Mutating a minibinder against an ArsR family regulator

An arginine on one helix of the target offers a binder two kinds of contact: a long aliphatic stem for nonpolar side chains and a positive tip for acidic ones. The target is an ArsR family transcriptional regulator from Desulfovibrionaceae, or possibly one domain of it. Every structure and every effect on binding described here is computed, and none is measured.

Target sequence: MHLMEQLAERLKGLSDPTRLRLLALLDCGELCICDLMEALSLPQSKVSRHMSFLKKSGWVTSHRKGKWVYYTLADPDDQLQVAILTTLREYLPNLAVGAEDHERLKQYLKIKNADSCG

Starting binder, 89 residues: MILEIKAREYISKKGNRYLGILVFFRNDKTGEPEAKFFLYKFENGEWVLKEEVEAQPELFAVSPYSPDEEKFLQLQKDLIDAIVEDLEN

In silico complex, binder last:
């Protein structure tokens, strides 16, 4: 119904450096909140807020796997969202801050138990 | 089904009144614990919702039915502080 408002909300979801870093991490696969907190070195309050924005704006979704909730990139709803996501995937890996995030995540995943968020 | 709820008023440095409500509940369809936070600002005689956050229970639940009270209250404080800082700066 309100396509211009929907577009504005989707773009608001992307208008934050932390949320772009979260999307770059989720491009690699599903992650739980502990993974995201560790990769970004941020507390639960901040990660939860950003993930709620990303869910509300249609960029991420979640599902329960065992006792933990995992996040993934949402399947795009329309052609414009597909185009935006495709463009972000081309440019986000070229940003140096993303490499640091991925390295922290990589080291954390080596240590954590495969079935736990902590 | 609501299992725990905490409400906290906060007055910012600029004198604005906020109400933070953090809810720990069990989803009736899935049976799984969930948590949500709501921040209201008092504007023109009424409470206006400014932000809704899904808080992940796995970091503060001690069972499917109860949160760790200290972590629950700390999360509430942290969410209020973060949202108010963004709204006012």
């Amino acid at each position: 119904m309100h396509l211009m408002e929907q577009l504005a909300e989707r773009l608001k979801g992307l208008s934050d450096p932390t949320r772009l870093r979260l999307l770059a991490l989720l491009d690699c696969g599903e992650l739980c909140i502990c993974d995201l907190m560790e990769a970004l070195s941020l507390p639960q309050s901040k990660v939860s807020r950003h993930m709620s924005f990303l869910k509300k704006s249609g960029w991420v979704t979640s599902h329960r796997k065992g006792k933990w909730v995992y996040y993934t990139l949402a399947d795009p709803d329309d052609q414009l969202q597909v185009a935006i996501l495709t463009t972000l995937r081309e440019y986000l890996p070229n940003l140096a801050v993303g490499a640091e995030d991925h390295e922290r995540l990589k080291q954390y995943l080596k240590i954590k138990n495969a079935d736990s968020c902590g | 089904m609501i299992l725990e709820i905490k409400a906290r008023e906060y007055i910012s440095k600029k004198g604005n009144r906020y109400l933070g409500i953090l809810v720990f509940f069990r989803n009736d369809k899935t049976g799984e614990p969930e948590a949500k936070f709501f921040l209201y600002k008092f504007e023109n005689g009424e409470w206006v919702l400014k932000e809704e956050v899904e808080a992940q229970p796995e970091l503060f639940a001690v069972s499917p039915y109860s949160p760790d009270e200290e972590k629950f209250l700390q999360l509430q404080k942290d969410l209020i502080d973060a949202i108010v800082e963004d709204l006012e700066n």

That arginine is the target's R49. The binder's V53, L79 and I83 lie against it, while E51 and D86 pair with its charge. A binder loop carrying Q56, E58 and L59 covers a patch around target I33, Q44 and W68, and binder strand 3 meets target R64. Each round mutates the reference, meaning the best binder so far.

Round 1, V53T+I83Q, comes out far behind the starting design in the prediction. Binder V53 on strand 4 touches target S48 and R49, and I83 on helix 1 also rests on R49. Both become polar, and the variant cannot be placed reliably on the target. The arginine's stem may need nonpolar cover.

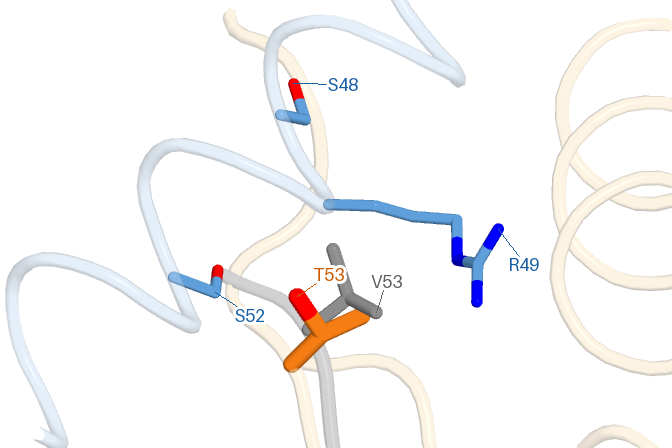
V53T overlaid on the earlier pose, with the old side chain gray, the new one orange and target S48, R49 and S52 blue. Only one of the repeated predictions is pictured each time, with dashes for its possible hydrogen bonds; only those that persist from model to model count as bonds in the text.

In round 2, F60H+L75I gives a large predicted loss. The binder's loop residue F60 only grazes target Q44, while L75 on helix 1 sits against Q44 and S45. No dependable complex emerges. Isoleucine branches closer to the backbone than leucine and histidine is more polar than phenylalanine, so either could disturb the fit.

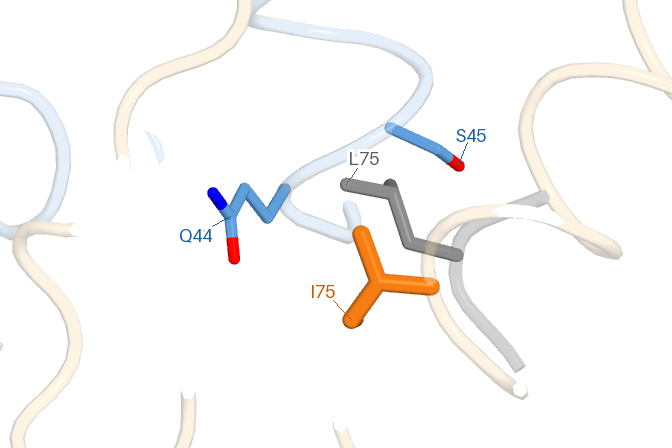
L75I beside target Q44 and S45.

Round 3, E51L+E58V, is predicted to impair binding severely. Binder E51 on strand 4 forms a salt bridge with target R49, and E58 in the loop leans on target W68. The nonpolar replacements leave the binding mode uncertain, perhaps because they remove negative charge facing a positive site.

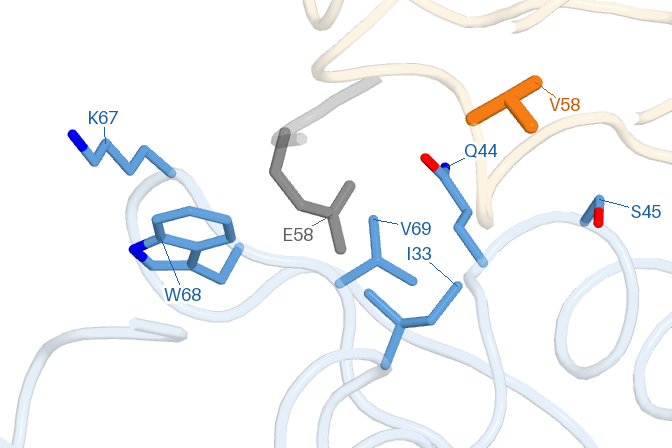
E58V overlaid on the earlier pose, near target K67, W68 and V69.

E32A+E52K, in round 4, comes out behind in the prediction. Alanine cannot reproduce the salt bridge from binder E32 to target R64, and lysine reverses the charge of a strand 4 residue that just brushes target S52. The variant has no trustworthy placement, and lost charge complementarity is again a plausible cause.

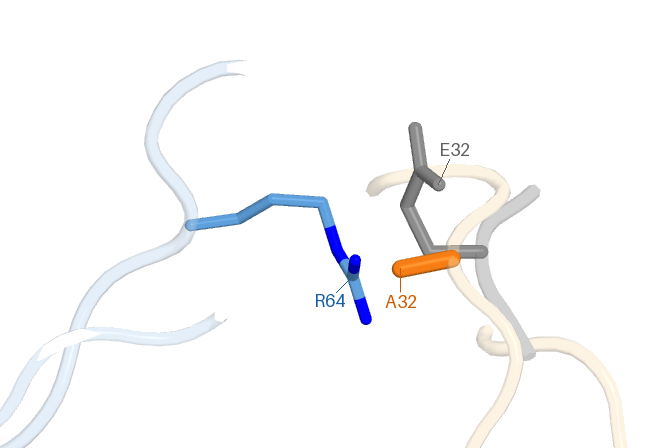
E32A overlaid on the earlier pose, beside target R64.

Round 5 tries L59S+I83Q, which is expected to hurt binding greatly. Binder L59 nestles among target I33, C34, M37 and Q44, a mostly nonpolar patch that a small, polar serine would fill poorly. The complex is too uncertain to read, and since I83Q also appears in round 1, L59S cannot take the blame alone.

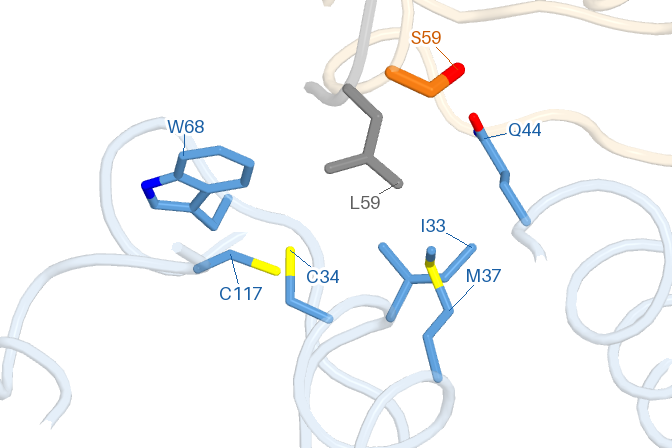
L59S overlaid on the earlier pose, near target I33, C34, M37 and Q44.

Round 6, E32D+A82L, brings a predicted gain and becomes the reference. The shorter aspartate keeps the salt bridge to target R64. On binder helix 1, A82 hardly reaches target R49, whereas leucine lies against both K46 and R49. Binder E51 also settles against R49 as L79 loses that contact. The added coverage may explain the gain, though neither mutation is tested alone.

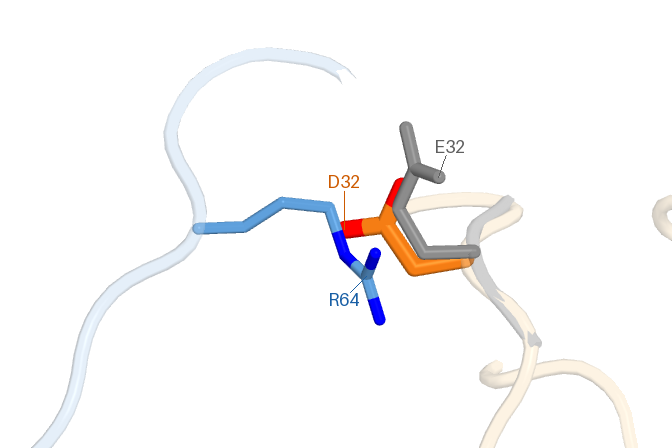
E32D beside target R64.

With V53N+E58M, round 7 falls far behind in the prediction. Asparagine puts a polar amide where binder V53 meets target S48 and R49. Methionine cannot replace the hydrogen bond that E58 now makes to the backbone of target V69. As with the earlier mutations at these positions, no reliable arrangement is found.

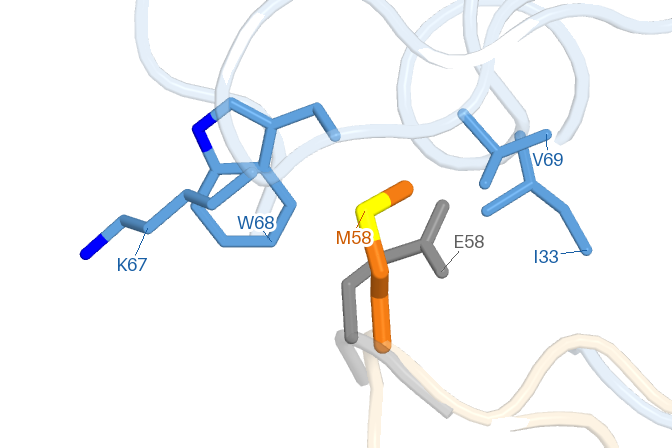
E58M near target I33, K67, W68 and V69.

Round 8, E52D+L82D, comes out about level in the prediction, so the reference stays. Binder D52 gains a salt bridge and a backbone hydrogen bond with target K56. D82 gives up leucine's contact with target R49 but forms a hydrogen bond with S45 and a salt bridge with K46. New polar contacts may only repay the cost of stripping water from charged groups.

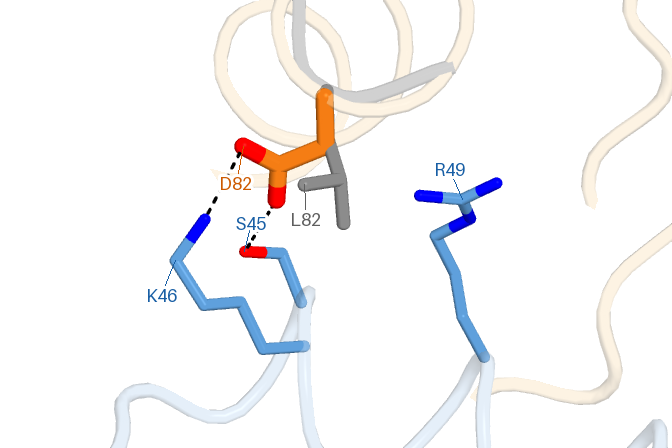
L82D beside target S45, K46 and R49.

In round 9, A55L+L82D is predicted to improve binding, and both mutations are carried forward. D82 again engages target S45 and K46, and binder L79 regains its contact with target R49. In the binder loop, A55 skims target S48, and leucine adds only a light touch on Q44. The contrast with round 8 suggests that the mutation accompanying L82D matters, but the contacts do not show why.

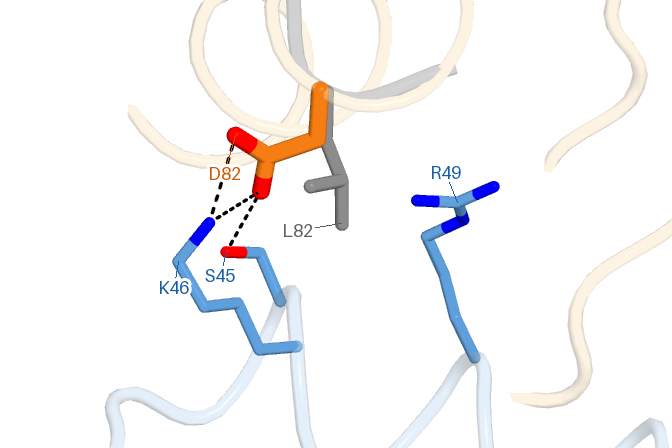
L82D with target S45, K46 and R49 around it.

Round 10, L59F+I83V, yields a predicted loss. Phenylalanine reaches target C34 and C117 but loses leucine's contact with W68. The smaller valine still touches target R49, while binder D82 no longer lies closely against K46. The ring may fit awkwardly, or valine may cover too little of the arginine.

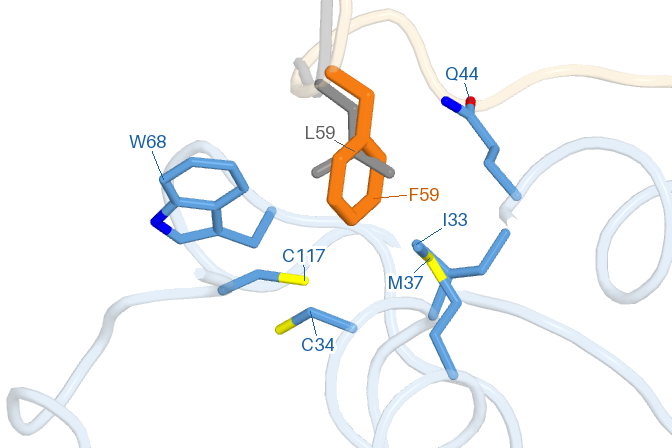
L59F among target I33, C34, M37, Q44, W68 and C117.

D32E+D82M is expected to hurt binding in round 11. Binder E32 touches target R64 without the salt bridge, although it forms one in the starting design. Methionine spreads over target S45, K46 and R49 but gives up aspartate's hydrogen bond and salt bridge. Weaker charge pairing at either position could be responsible.

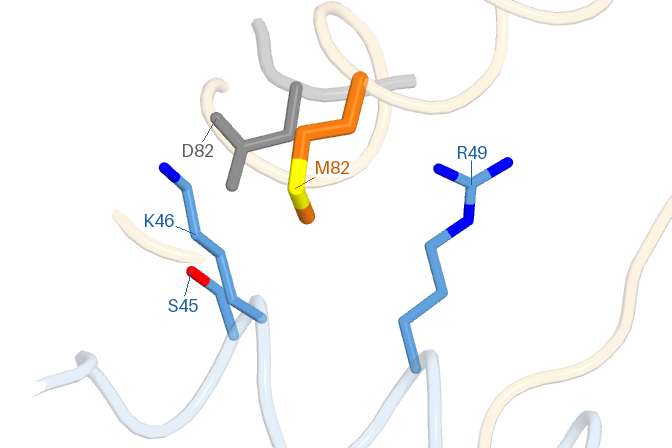
D82M beside target S45, K46 and R49.

Round 12, E58Q+I83D, produces a large predicted loss. In the reference, binder E58 pairs with target R64 as well as contacting W68 and V69, and glutamine removes its charge. Aspartate takes away the nonpolar contact of I83 with target R49. The variant finds no convincing position, which suggests that an acid near an arginine is not automatically useful.

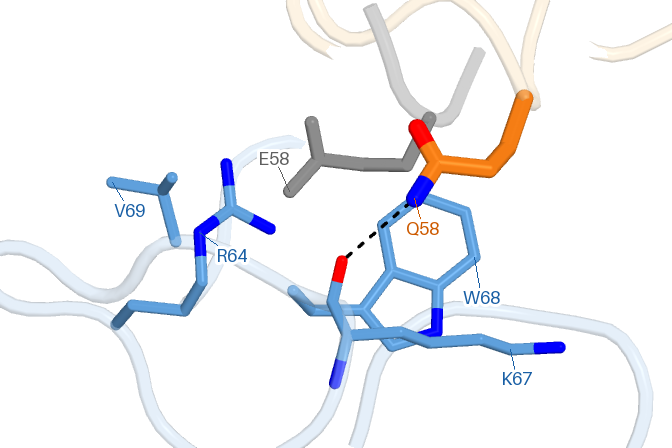
E58Q near target R64, K67, W68 and V69.

In round 13, E51M+Q56P lands far behind in the prediction. Binder M51 loses the salt bridge to target R49 and finds no lasting partner. Proline keeps the backbone hydrogen bond to target Q44 and touches I33 and V69, but lacks the amide that bonds to Q44, S48 and Y71. These missing polar links probably contribute, and proline may also strain the loop.

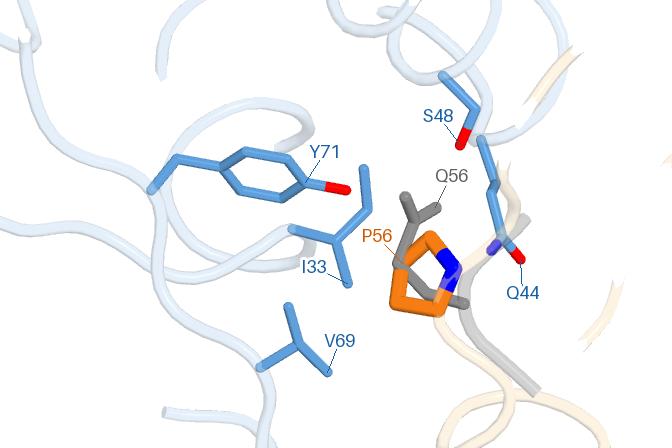
Q56P among target I33, Q44, S48, V69 and Y71.

Round 14, A61M+S66K, comes out far ahead in the prediction and becomes the reference. Both are binder loop positions with no consistent target contact before or after, so the contacts do not explain the gain. An effect on the loop's own conformation is possible but unproven.

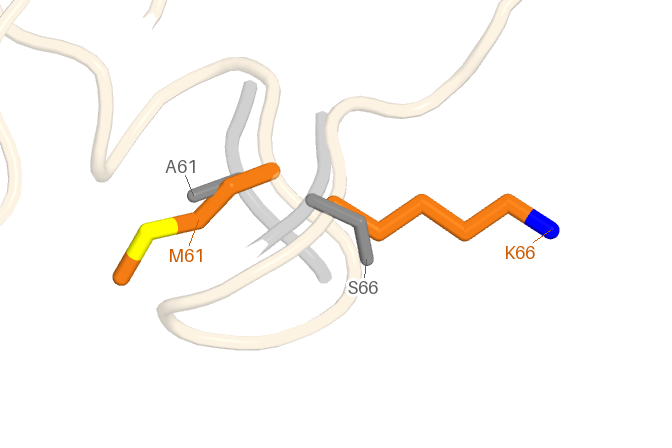
A61M+S66K, with no target residue close enough to be drawn.

P33N+E52D leaves predicted binding about unchanged in round 15 and is not kept. Binder position 33, on strand 3, holds target R64 through a backbone hydrogen bond that survives the change of side chain. D52 again bonds to target K56, and as in round 8 no net benefit appears.

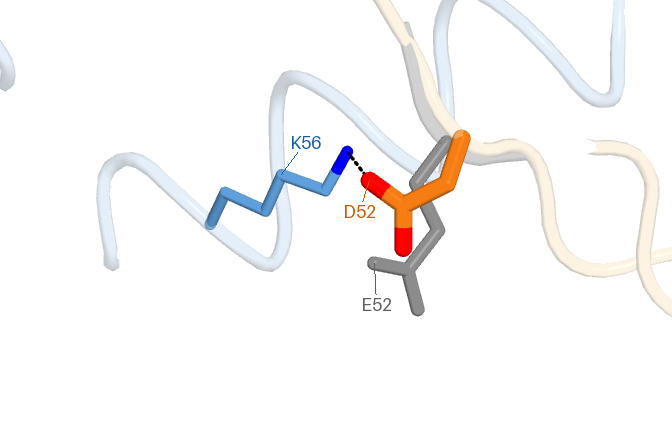
E52D beside target K56.

Round 16, I5E+E54D, roughly ties in the prediction, and the reference stands. Binder position 5 on strand 1 has no stable target contact in either form. On strand 4, D54 retains the backbone hydrogen bond to target S52 and the salt bridge to K55, so the shorter acid seems adequate, even though binder Q56 loses its hydrogen bond to target Y71.

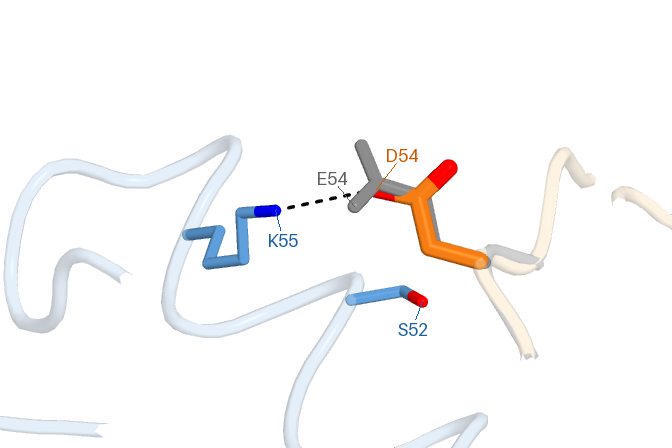
E54D beside target S52 and K55.

The best design overall is that of round 14, which differs from the start by E32D+A55L+A61M+S66K+A82D and comes out far ahead of it in the prediction, with a confidently modelled interface.

Final sequence: MILEIKAREYISKKGNRYLGILVFFRNDKTGDPEAKFFLYKFENGEWVLKEEVELQPELFMVSPYKPDEEKFLQLQKDLIDDIVEDLEN

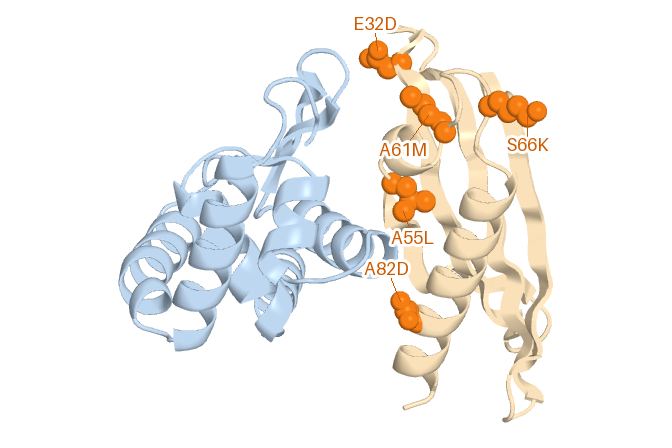
The final complex, with the target pale blue, the binder pale orange and the side chains that differ from the start as orange spheres.

Against this target, the predictions favor nonpolar cover for R49, surrounded by acids that meet the site's positive charges. The cover comes from binder V53, L79 and I83. Among the binder's acids, E51 and D86 pair with target R49, D32 and E58 with R64, D82 with K46, and either glutamate or aspartate at 54 with K55. The favored binder also keeps the amide of Q56 for hydrogen bonding, L59 against target I33 and Q44, and L75 against target S45. Its L55, M61 and K66 arrive with predicted gains that their contacts do not explain, while positions 5, 33 and 52 appear to tolerate the changes tried.

The predictions disfavor polar residues at binder positions 53 and 83, removal of the acids at 32, 51 and 58, proline at 56, serine or phenylalanine at 59, and the pair F60H+L75I. Because every round changes two residues, each preference at a single position remains an inference.